An antibody Fv against an HTH deoR-type domain

The starting design was an antibody Fv modelled against an HTH deoR-type domain-containing protein from Eubacteriales. All structures and effects on binding described here were computed, not measured.

Target sequence: MSPSERRSAILRLLCKRRHETATNLAEEFGVSERTIRADLVILSCYYPIQVLRGRYGGGASLPNWFHMESKTLSPKQEALLRKLRGTLDGDDLQVLNSILAQFALYWEYR

Starting design: VH: QVQLQESGPGLVKPSETLSLTCTVSGFSISNGYWHWVRQAPGKGLEWLGVIDSRGSTGYNTPFTSRLTISVDTSKNQFSLKLSSVTAADTAVYYCARGMGFTIVHWGQGTLVTVSS VL: EIVLTQSPDFQSVTPKEKVTITCRASQSISIFLHWYQQKPDQSPKLLIKHASTLQSGIPSRFSGSGSGTDFTLTINSLEAEDAATYYCQQGDSDPLTFGQGTKLEIK

Co-folded model of the target and the binder:
């Protein structure tokens, strides 16, 4: 299994389990905990993965609002965009409103 | 090295509770995922549920109202209770260790017959 | 719930021939497909995890391939001791599910 394939598999597990220890991931994939921690750092650059350390053996968690198949804003992204609405007018405000309408709430497919 | 052994009554009367214990040796039950799987005579494998090291459980949908899985870390054991049994619950019951949902170690299995 | 459909249900095979067993998932399970061998009156034994990773102590004549929805177990030169029932199992989604099994017999 390539490092890229392993990282994709780890992300899929976190999307389902929401939380996992580095110890369990290392055993599951047959690699060292150091390798898993490096993978989690790389993944955290692109996804809202919280890397955990300390007496729990370390690991990662993924917030419940994040879904790979969902095209919605995170709470922080939505809050920033709603704050910025107050500073915009005209065409820019209309565009920002369309972004919120499309991505701030769950959008039913068709 | 890692061994799992089921124990409990081999005969249970209808409407009563089936109770089994899995004793784990060679590995601490405080880590990993601990599964119950059963196999009716001549049939395939059916997953019942899991308990993880944090005490969190997951049960297969048909069993959510009747099944309890628990852990006793002081004895390095985990247990199954299945209430209101019928003849359909006659099966070989396996305890198992998982790396998550990959089952890597299986117990020997114990036949439980539900009969009056 | 993810349904795993194995093919064939039963196969009678001459020793030293190649055997192919397929497992199809009702939706993508990525690489989280595992293969087990169960001999009569025995517990299942893990052969292959994550679609293609051969477990320690399993003969190299066993191999696995696939990802997503279509998976294959191959026994390259069947031995008499390989007569057993083979199950696929997905570990991607709750609840954990097994295929219906494929029984291999030796001619």
């Amino acid at each position: 299994m390539s490092p890229s394939e392993r990282r994709s598999a780890i992300l899929r597990l976190l999307c389902k389990r929401r939380h996992e220890t580095a110890t369990n991931l290392a055993e599951e994939f047959g690699v060292s905990e150091r390798t898993i921690r490096a993978d989690l750092v790389i993944l955290s650059c692109y996804y809202p993965i919280q890397v955990l350390r300390g007496r729990y053996g370390g690991g990662a968690s993924l917030p419940n609002w994040f879904h790979m198949e969902s095209k919605t804003l995170s709470p922080k992204q939505e809050a920033l965009l709603r704050k910025l609405r107050g500073t915009l007018d005209g065409d820019d405000l209309q565009v920002l409103n369309s972004i919120l309408a499309q991505f701030a709430l769950y959008w039913e497919y068709r | 090295q890692v061994q799992l052994q089921e124990s409990g009554p081999g005969l249970v009367k209808p409407s009563e509770t089936l109770s089994l214990t899995c004793t784990v040796s060679g590995f601490s039950i405080s880590n990993g995922y601990w599964h119950w799987v059963r196999q009716a005579p001549g049939k395939g494998l059916e997953w019942l549920g899991v308990i993880d090291s944090r005490g969190s459980t997951g049960y297969n949908t048909p069993f959510t109202s009747r099944l309890t899985i628990s852990v006793d870390t002081s004895k390095n054991q985990f247990s199954l209770k299945l209430s209101s049994v019928t003849a359909a619950d006659t099966a070989v019951y396996y305890c198992a260790r998982g790396m998550g949902f990959t089952i890597v170690h299986w117990g020997q299995g114990t036949l439980v017959t539900v009969s009056s | 719930e993810i349904v795993l459909t194995q093919s064939p249900d039963f196969q009678s095979v001459t020793p030293k021939e190649k055997v192919t067993i397929t497992c199809r998932a009702s939706q993508s399970i990525s690489i989280f497909l595992h293969w087990y061998q169960q001999k009569p009156d025995q517990s299942p034994k893990l052969l292959i995890k994550h679609a293609s990773t051969l477990q320690s102590g399993i003969p190299s004549r066993f191999s696995g391939s696939g990802s997503g929805t279509d998976f294959t177990l191959t026994i390259n030169s069947l031995e008499a001791e390989d007569a057993a029932t083979y199950y696929c199992q997905q570990g991607d989604s709750d609840p954990l599910t097994f295929g219906q099994g494929t029984k291999l017999e030796i001619k």

Numbering runs sequentially along each chain. Binder residues are labelled VH or VL, and unlabelled residues belong to the target.

The Fv sat across a largely helical surface. VL F32 lay against A9, R12 and L13, and VL I31 against M1 and A9. VL S30 also rested on R12, which formed a hydrogen bond with the backbone of VL S28. VL D92 made salt bridges with R12 and K16, and VL S93 hydrogen-bonded to K16. On the acidic part of the site, VH Y33 hydrogen-bonded to E20, VH R97 paired with E27, VH M99 covered E27 and E28, and VL H50 met E28 and F29.

Each variant was compared with the baseline, the best design up to that point.

1. When VL S30Q/F32Q was introduced into the starting design, predicted binding declined. Both original residues had touched R12, and the ring had also covered A9 and L13. The variant could not be placed reliably, but a polar amide may be a poor match for that nonpolar patch.

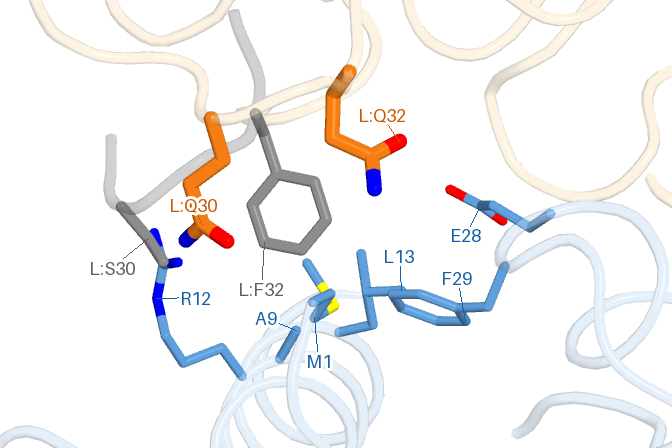
VL S30Q/F32Q is shown near A9, R12 and L13, with old side chains in gray, new ones in orange and target residues in blue. Each close-up shows one of several predicted models, with close polar atoms joined by dashes; only those that persist from model to model count as bonds in the text.

2. Predicted binding under VH R97G/VL S30T was impaired. Glycine removed the charge that had paired with E27, while threonine added a methyl group beside R12. Loss of the salt bridge is a plausible cause, although no dependable structure emerged and neither edit was tested alone.

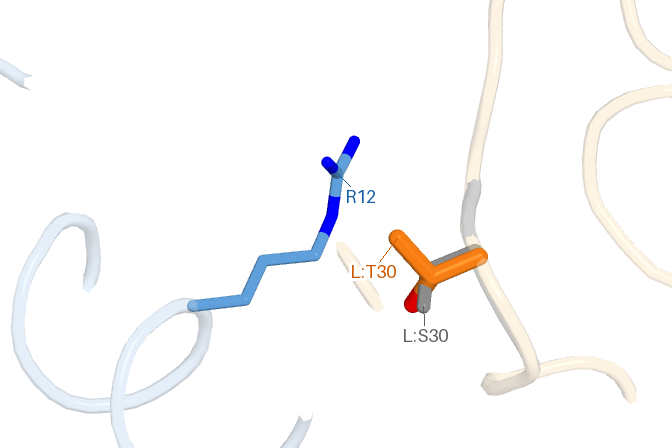
VL S30T is shown beside R12, with the variant laid onto the baseline pose.

3. The binder bearing VH N31R was predicted to hold the target less well than the baseline. The asparagine had made no lasting contact, and the variant's position was uncertain, so the contacts offered no explanation.

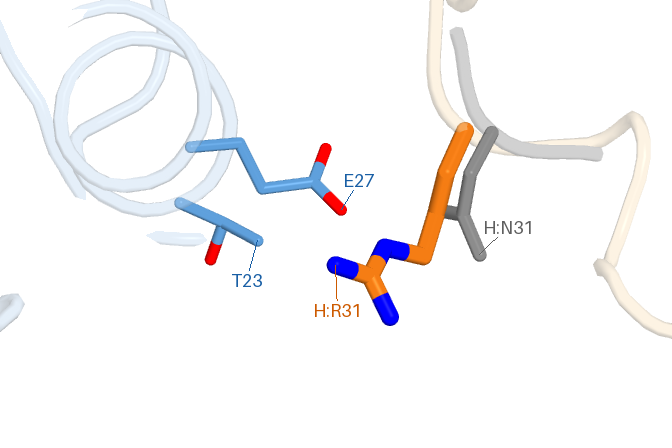
VH N31R is shown with T23 and E27.

4. With VH Y33N/VL F32M introduced, computed binding declined. The edits removed the tyrosine that bonded to E20 and the ring that lay on A9, R12 and L13. Asparagine has a shorter reach and methionine lacks a flat face, so either could have mattered, but the new arrangement was unresolved.

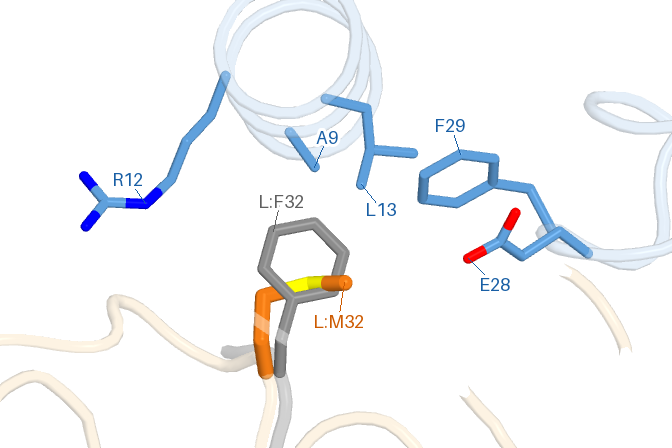
VL F32M is superimposed on the baseline pose near A9, R12 and L13.

5. Modelled binding under VH M99Y/VL S30G was roughly preserved. The methionine had covered E27 and E28, and the serine had touched R12. Without a trustworthy pose, it was unclear whether the replacements were tolerated or offset each other. Neither was kept.

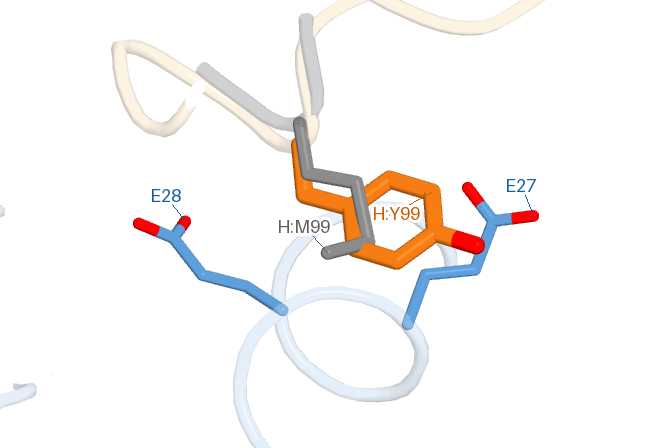
VH M99Y is shown with E27 and E28.

6. The binder bearing VL I29W/H50V was expected to bind less well than the baseline. The isoleucine had only grazed R12, whereas the histidine had rested on E28 and F29. Valine may have fallen short of that surface, or tryptophan may have crowded its loop; the model was too uncertain to tell.

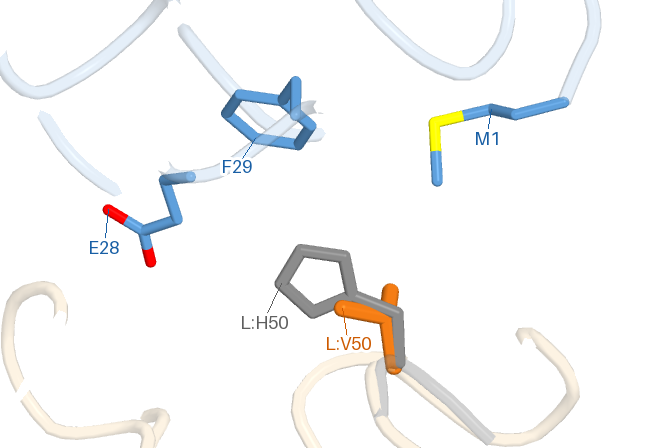
VL H50V is overlaid on the baseline pose with M1, E28 and F29.

7. When VL I29H/D92N was introduced, predicted binding fell. Asparagine resembles aspartate in shape but lacks the charge that had engaged R12 and K16. This suggests an electrostatic cost, although the variant had no settled pose and the histidine, replacing a marginal contact with R12, may have contributed.

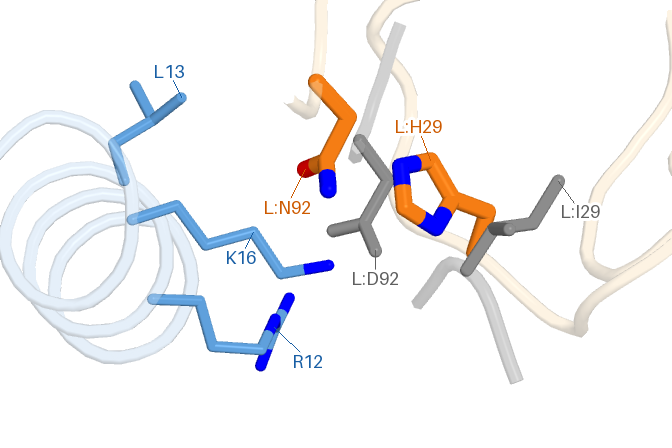
VL I29H/D92N is shown with R12, L13 and K16.

8. Predicted binding under VH T102I was greatly improved. In CDR-H3, threonine had scarcely reached E28, but isoleucine packed against it, and VL H50 gained a hydrogen bond to the same glutamate. Glutamate has a nonpolar stem beneath its charged tip, and the larger hydrophobic side chain probably supported that stem while leaving the tip free to bond. This variant became the baseline.

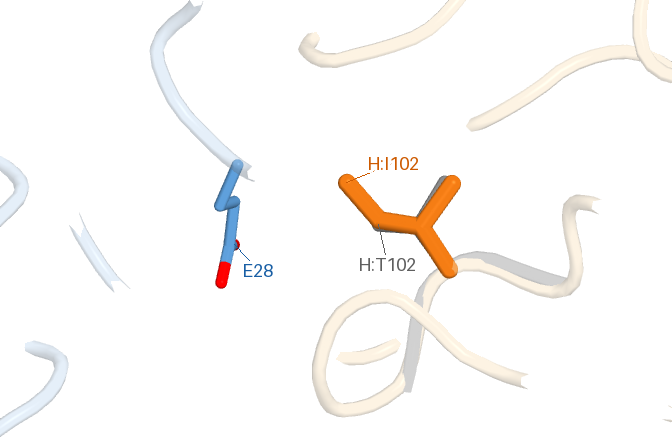
VH T102I is shown beside E28.

9. The binder bearing VL S93T/P95D was predicted to bind more weakly than the new baseline. The serine's hydrogen bond to K16 dwindled to a glancing contact, and the bond from VL H50 to E28 disappeared. Neither residue at VL 95 engaged the target steadily, though removing proline may have loosened CDR-L3.

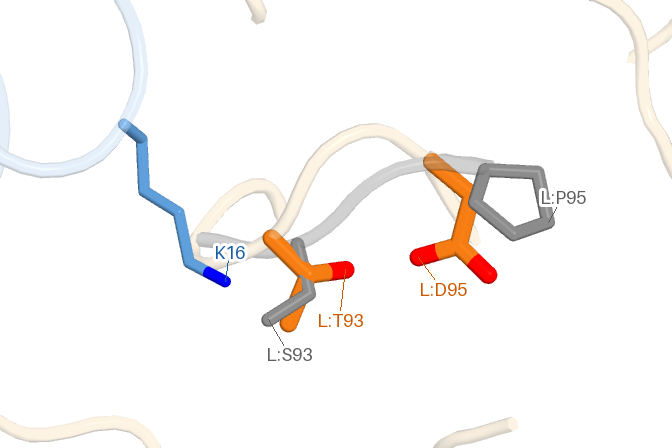
VL S93T/P95D is shown with K16.

10. When VH N31R was introduced again, now alongside VH I102, computed binding held about steady. Arginine brushed T23 and N24, where asparagine had made no steady contact, but formed no salt bridge. The edit was not retained, and its different result in variant 3 suggests that its effect depended on the background.

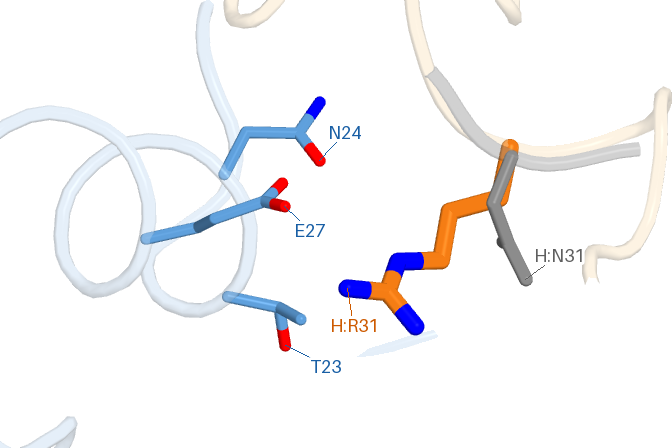
VH N31R is shown with T23, N24 and E27.

11. Modelled binding under VH N31G/F101Y was improved. Glycine came lightly against N24, and tyrosine, like phenylalanine before it, only skimmed R17. VL D92 lost its salt bridge to K16, so the contacts did not readily explain the gain. Glycine may have let CDR-H1 settle closer, but neither edit could be credited alone. Both were carried forward.

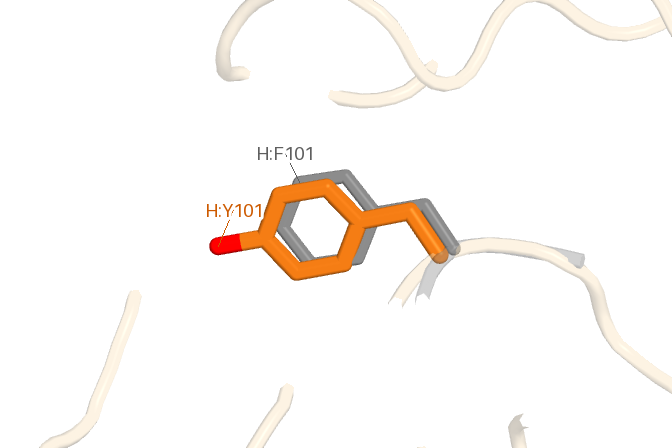
VH F101Y is shown with no target residue near enough to be drawn.

12. The binder bearing VH M99L/VL K49N was expected to bind far less well than the baseline. Leucine still covered E27 and E28, but the framework lysine's hydrogen bond to the E28 backbone was lost, probably because asparagine was too short. The bond from VL H50 to E28 also went, as did the packing of VH Y33 on E20 and VH R54 on H19. Renewed bonding between VL D92 and K16 did not compensate.

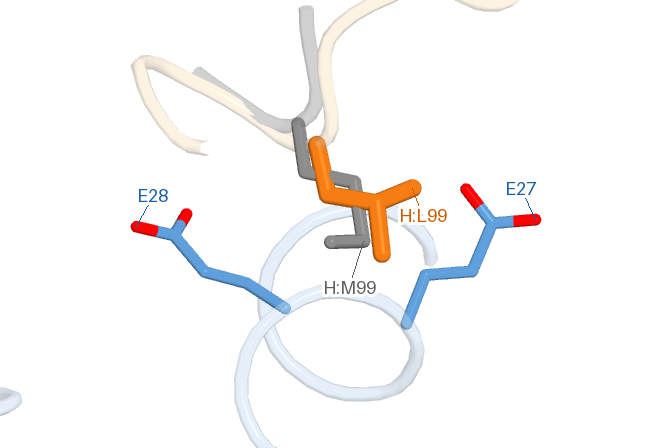
VH M99L is shown with E27 and E28.

13. On introduction of VH M99N/VL I31M, predicted binding declined. Asparagine kept contact with E27 and E28 and bonded to the E27 backbone, while VL 31 exchanged A9 for M1. VH S53 gained a hydrogen bond to N24, and VL D92 paired with K16. However, E28 lost its packing with VH I102 and its hydrogen bonds to VL K49 and VL H50, which apparently outweighed the additions.

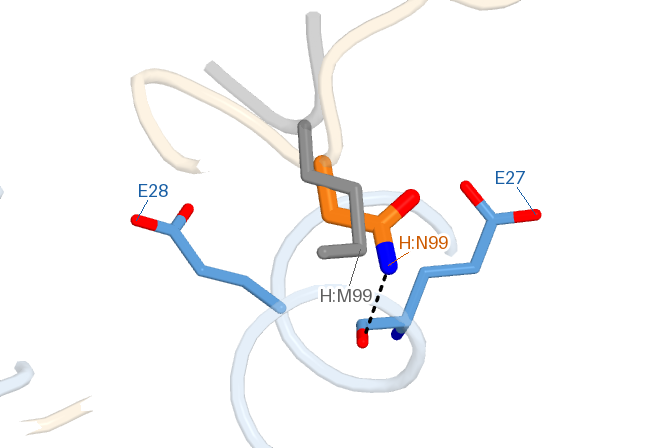
VH M99N is shown with E27 and E28.

14. Computed binding under VH G31N/Y101L was impaired. Restoring asparagine removed the light touch on N24, and leucine remained at the fringe of R17. The VL S28 backbone lost its bond to R12, although VL D92 regained K16. The cost could have come from losing the glycine, the aromatic ring or both.

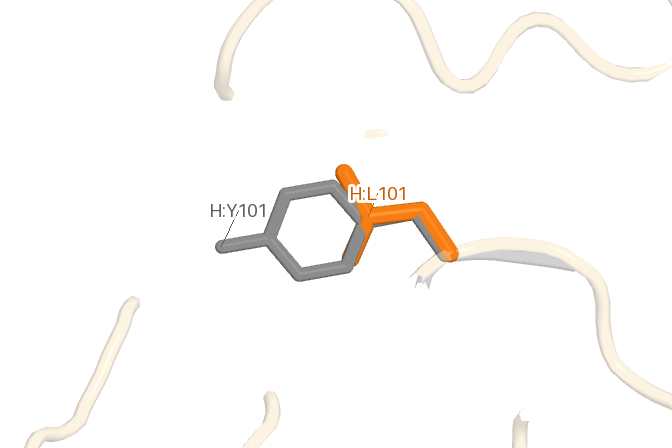
VH Y101L is shown with no target residue within drawing distance.

15. The binder bearing VL I29V/D94I was predicted to hold the target better than the baseline. Valine grazed R12 as isoleucine had, and VL 94 still made no steady contact. Elsewhere, VH Y101 settled against R17 and VL D92 recovered its salt bridge with K16, while VH M99 ceased to pack against E28. The benefit therefore seemed indirect, perhaps through a change in loop shape. Both edits entered the baseline.

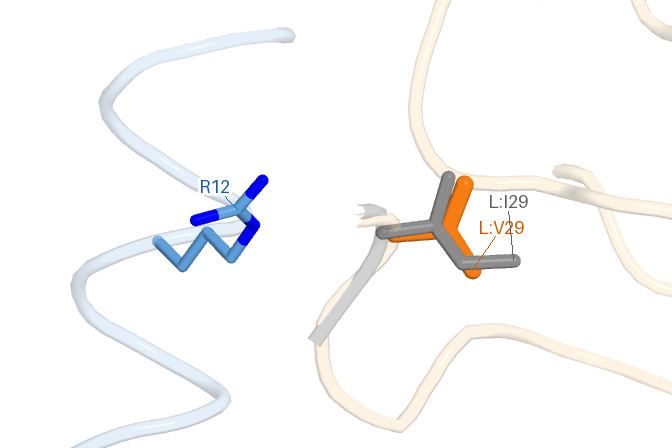
VL I29V is shown beside R12.

16. When VH S53R/VL F32V was introduced, modelled binding declined sharply. Where serine had hardly met E20 and N24, arginine bonded to H19, paired with E20 and lay against T21. Valine, however, lost the ring's contacts with A9 and R12, and both VL K49 and VL H50 lost their bonds to E28. The new CDR-H2 contacts apparently could not replace those made by VL.

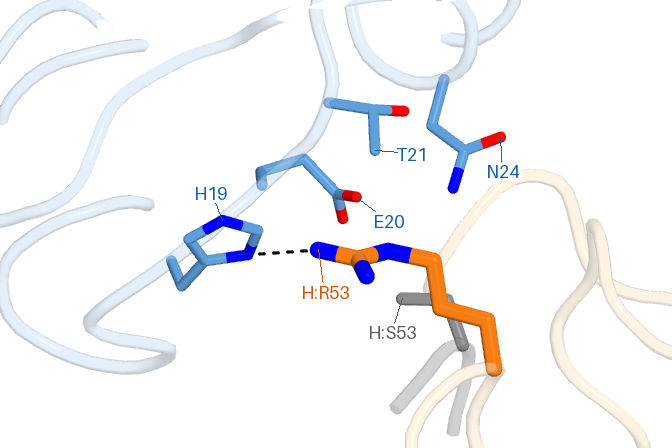
VH S53R is shown with H19, E20, T21 and N24.

17. Predicted binding under VL F32M/D92F was severely impaired. Methionine touched A9 and L13 instead of A9 and R12. The new phenylalanine lay against R12 and K16 but could not pair with their charges. R12 also lost its interactions with VL S28 and VL S30, and the E28 backbone lost its bond to VL K49. Nonpolar contact seemed a poor substitute for the network around R12.

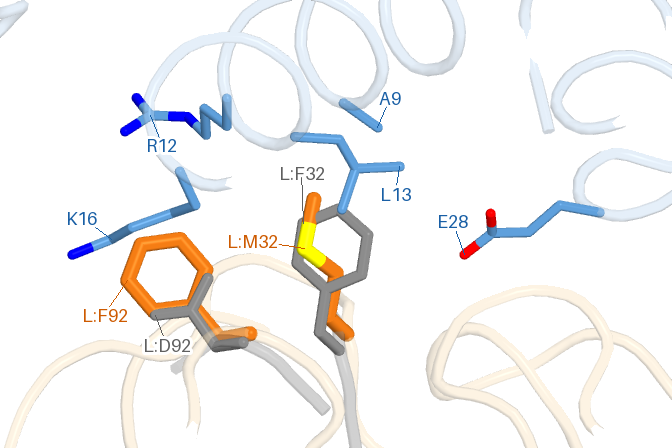
VL F32M/D92F is shown with A9, R12, L13, K16 and E28.

18. The binder bearing VH G100D/VL F32W was expected to bind much more weakly than the baseline. The glycine had lightly touched R17 and E28, and the phenylalanine had fitted against A9 and R12. No reliable complex was obtained. Aspartate may have crowded or repelled E28, or tryptophan may have been too large for its site.

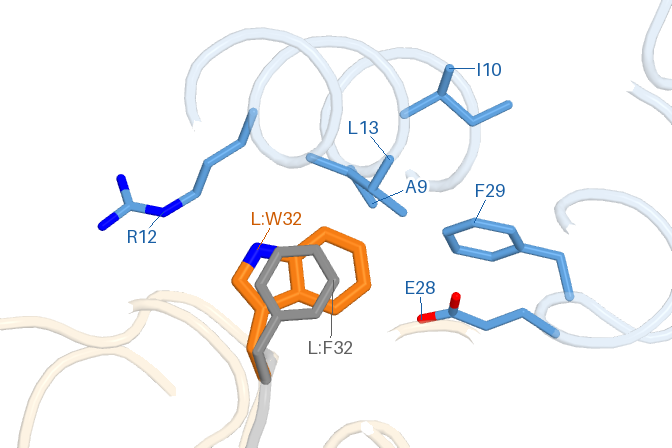
VL F32W is laid onto the baseline pose near A9, R12, L13 and F29.

The best design overall was variant 15, which carried VH N31G/F101Y/T102I and VL I29V/D94I. Its interface was modelled with confidence, and its predicted binding was far better than that of the starting design.

Final design: VH: QVQLQESGPGLVKPSETLSLTCTVSGFSISGGYWHWVRQAPGKGLEWLGVIDSRGSTGYNTPFTSRLTISVDTSKNQFSLKLSSVTAADTAVYYCARGMGYIIVHWGQGTLVTVSS VL: EIVLTQSPDFQSVTPKEKVTITCRASQSVSIFLHWYQQKPDQSPKLLIKHASTLQSGIPSRFSGSGSGTDFTLTINSLEAEDAATYYCQQGDSIPLTFGQGTKLEIK

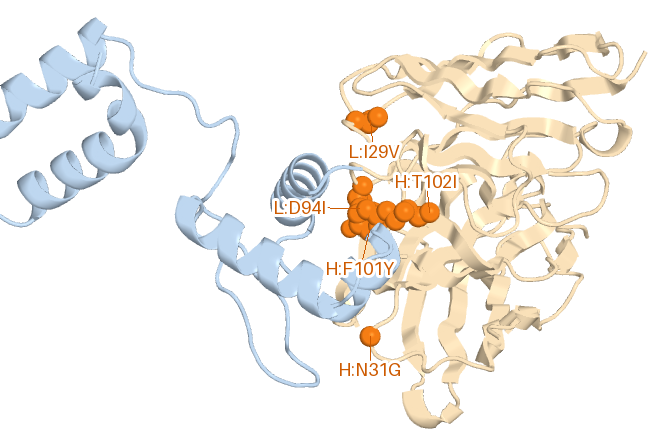
The final complex is shown with the target in pale blue, the binder in pale orange and the side chains that differ from the start as orange spheres.

The predictions favored a binder that surrounded E28 with both packing and hydrogen bonds. Hydrophobic isoleucine at VH 102 gave the only gain traceable to a single edit. VL H50 and VL K49 supplied the bonds, and every variant seen to lose either fared worse. Nearby, the favored design kept a positive charge at VH 97 for E27 and a tyrosine at VH 33 for E20.

On the basic part of the site, the predictions favored phenylalanine at VL 32 against A9 and R12, a carboxylate at VL 92, and serine at VL 93 for K16. The salt bridge to K16 came and went without tracking the outcome. Glycine at VH 31, whose backbone bonded to N24 in the final model, was favored jointly with tyrosine at VH 101 against R17, as was valine at VL 29 with isoleucine at VL 94.

The changes to avoid, on the evidence of paired edits, were replacing VL F32 with a polar, smaller, flexible or bulkier residue, removing the charge of VL D92 or VH R97, and shortening VL K49 or VL H50. New contacts elsewhere did not improve predicted binding when the bonds to E28 were lost.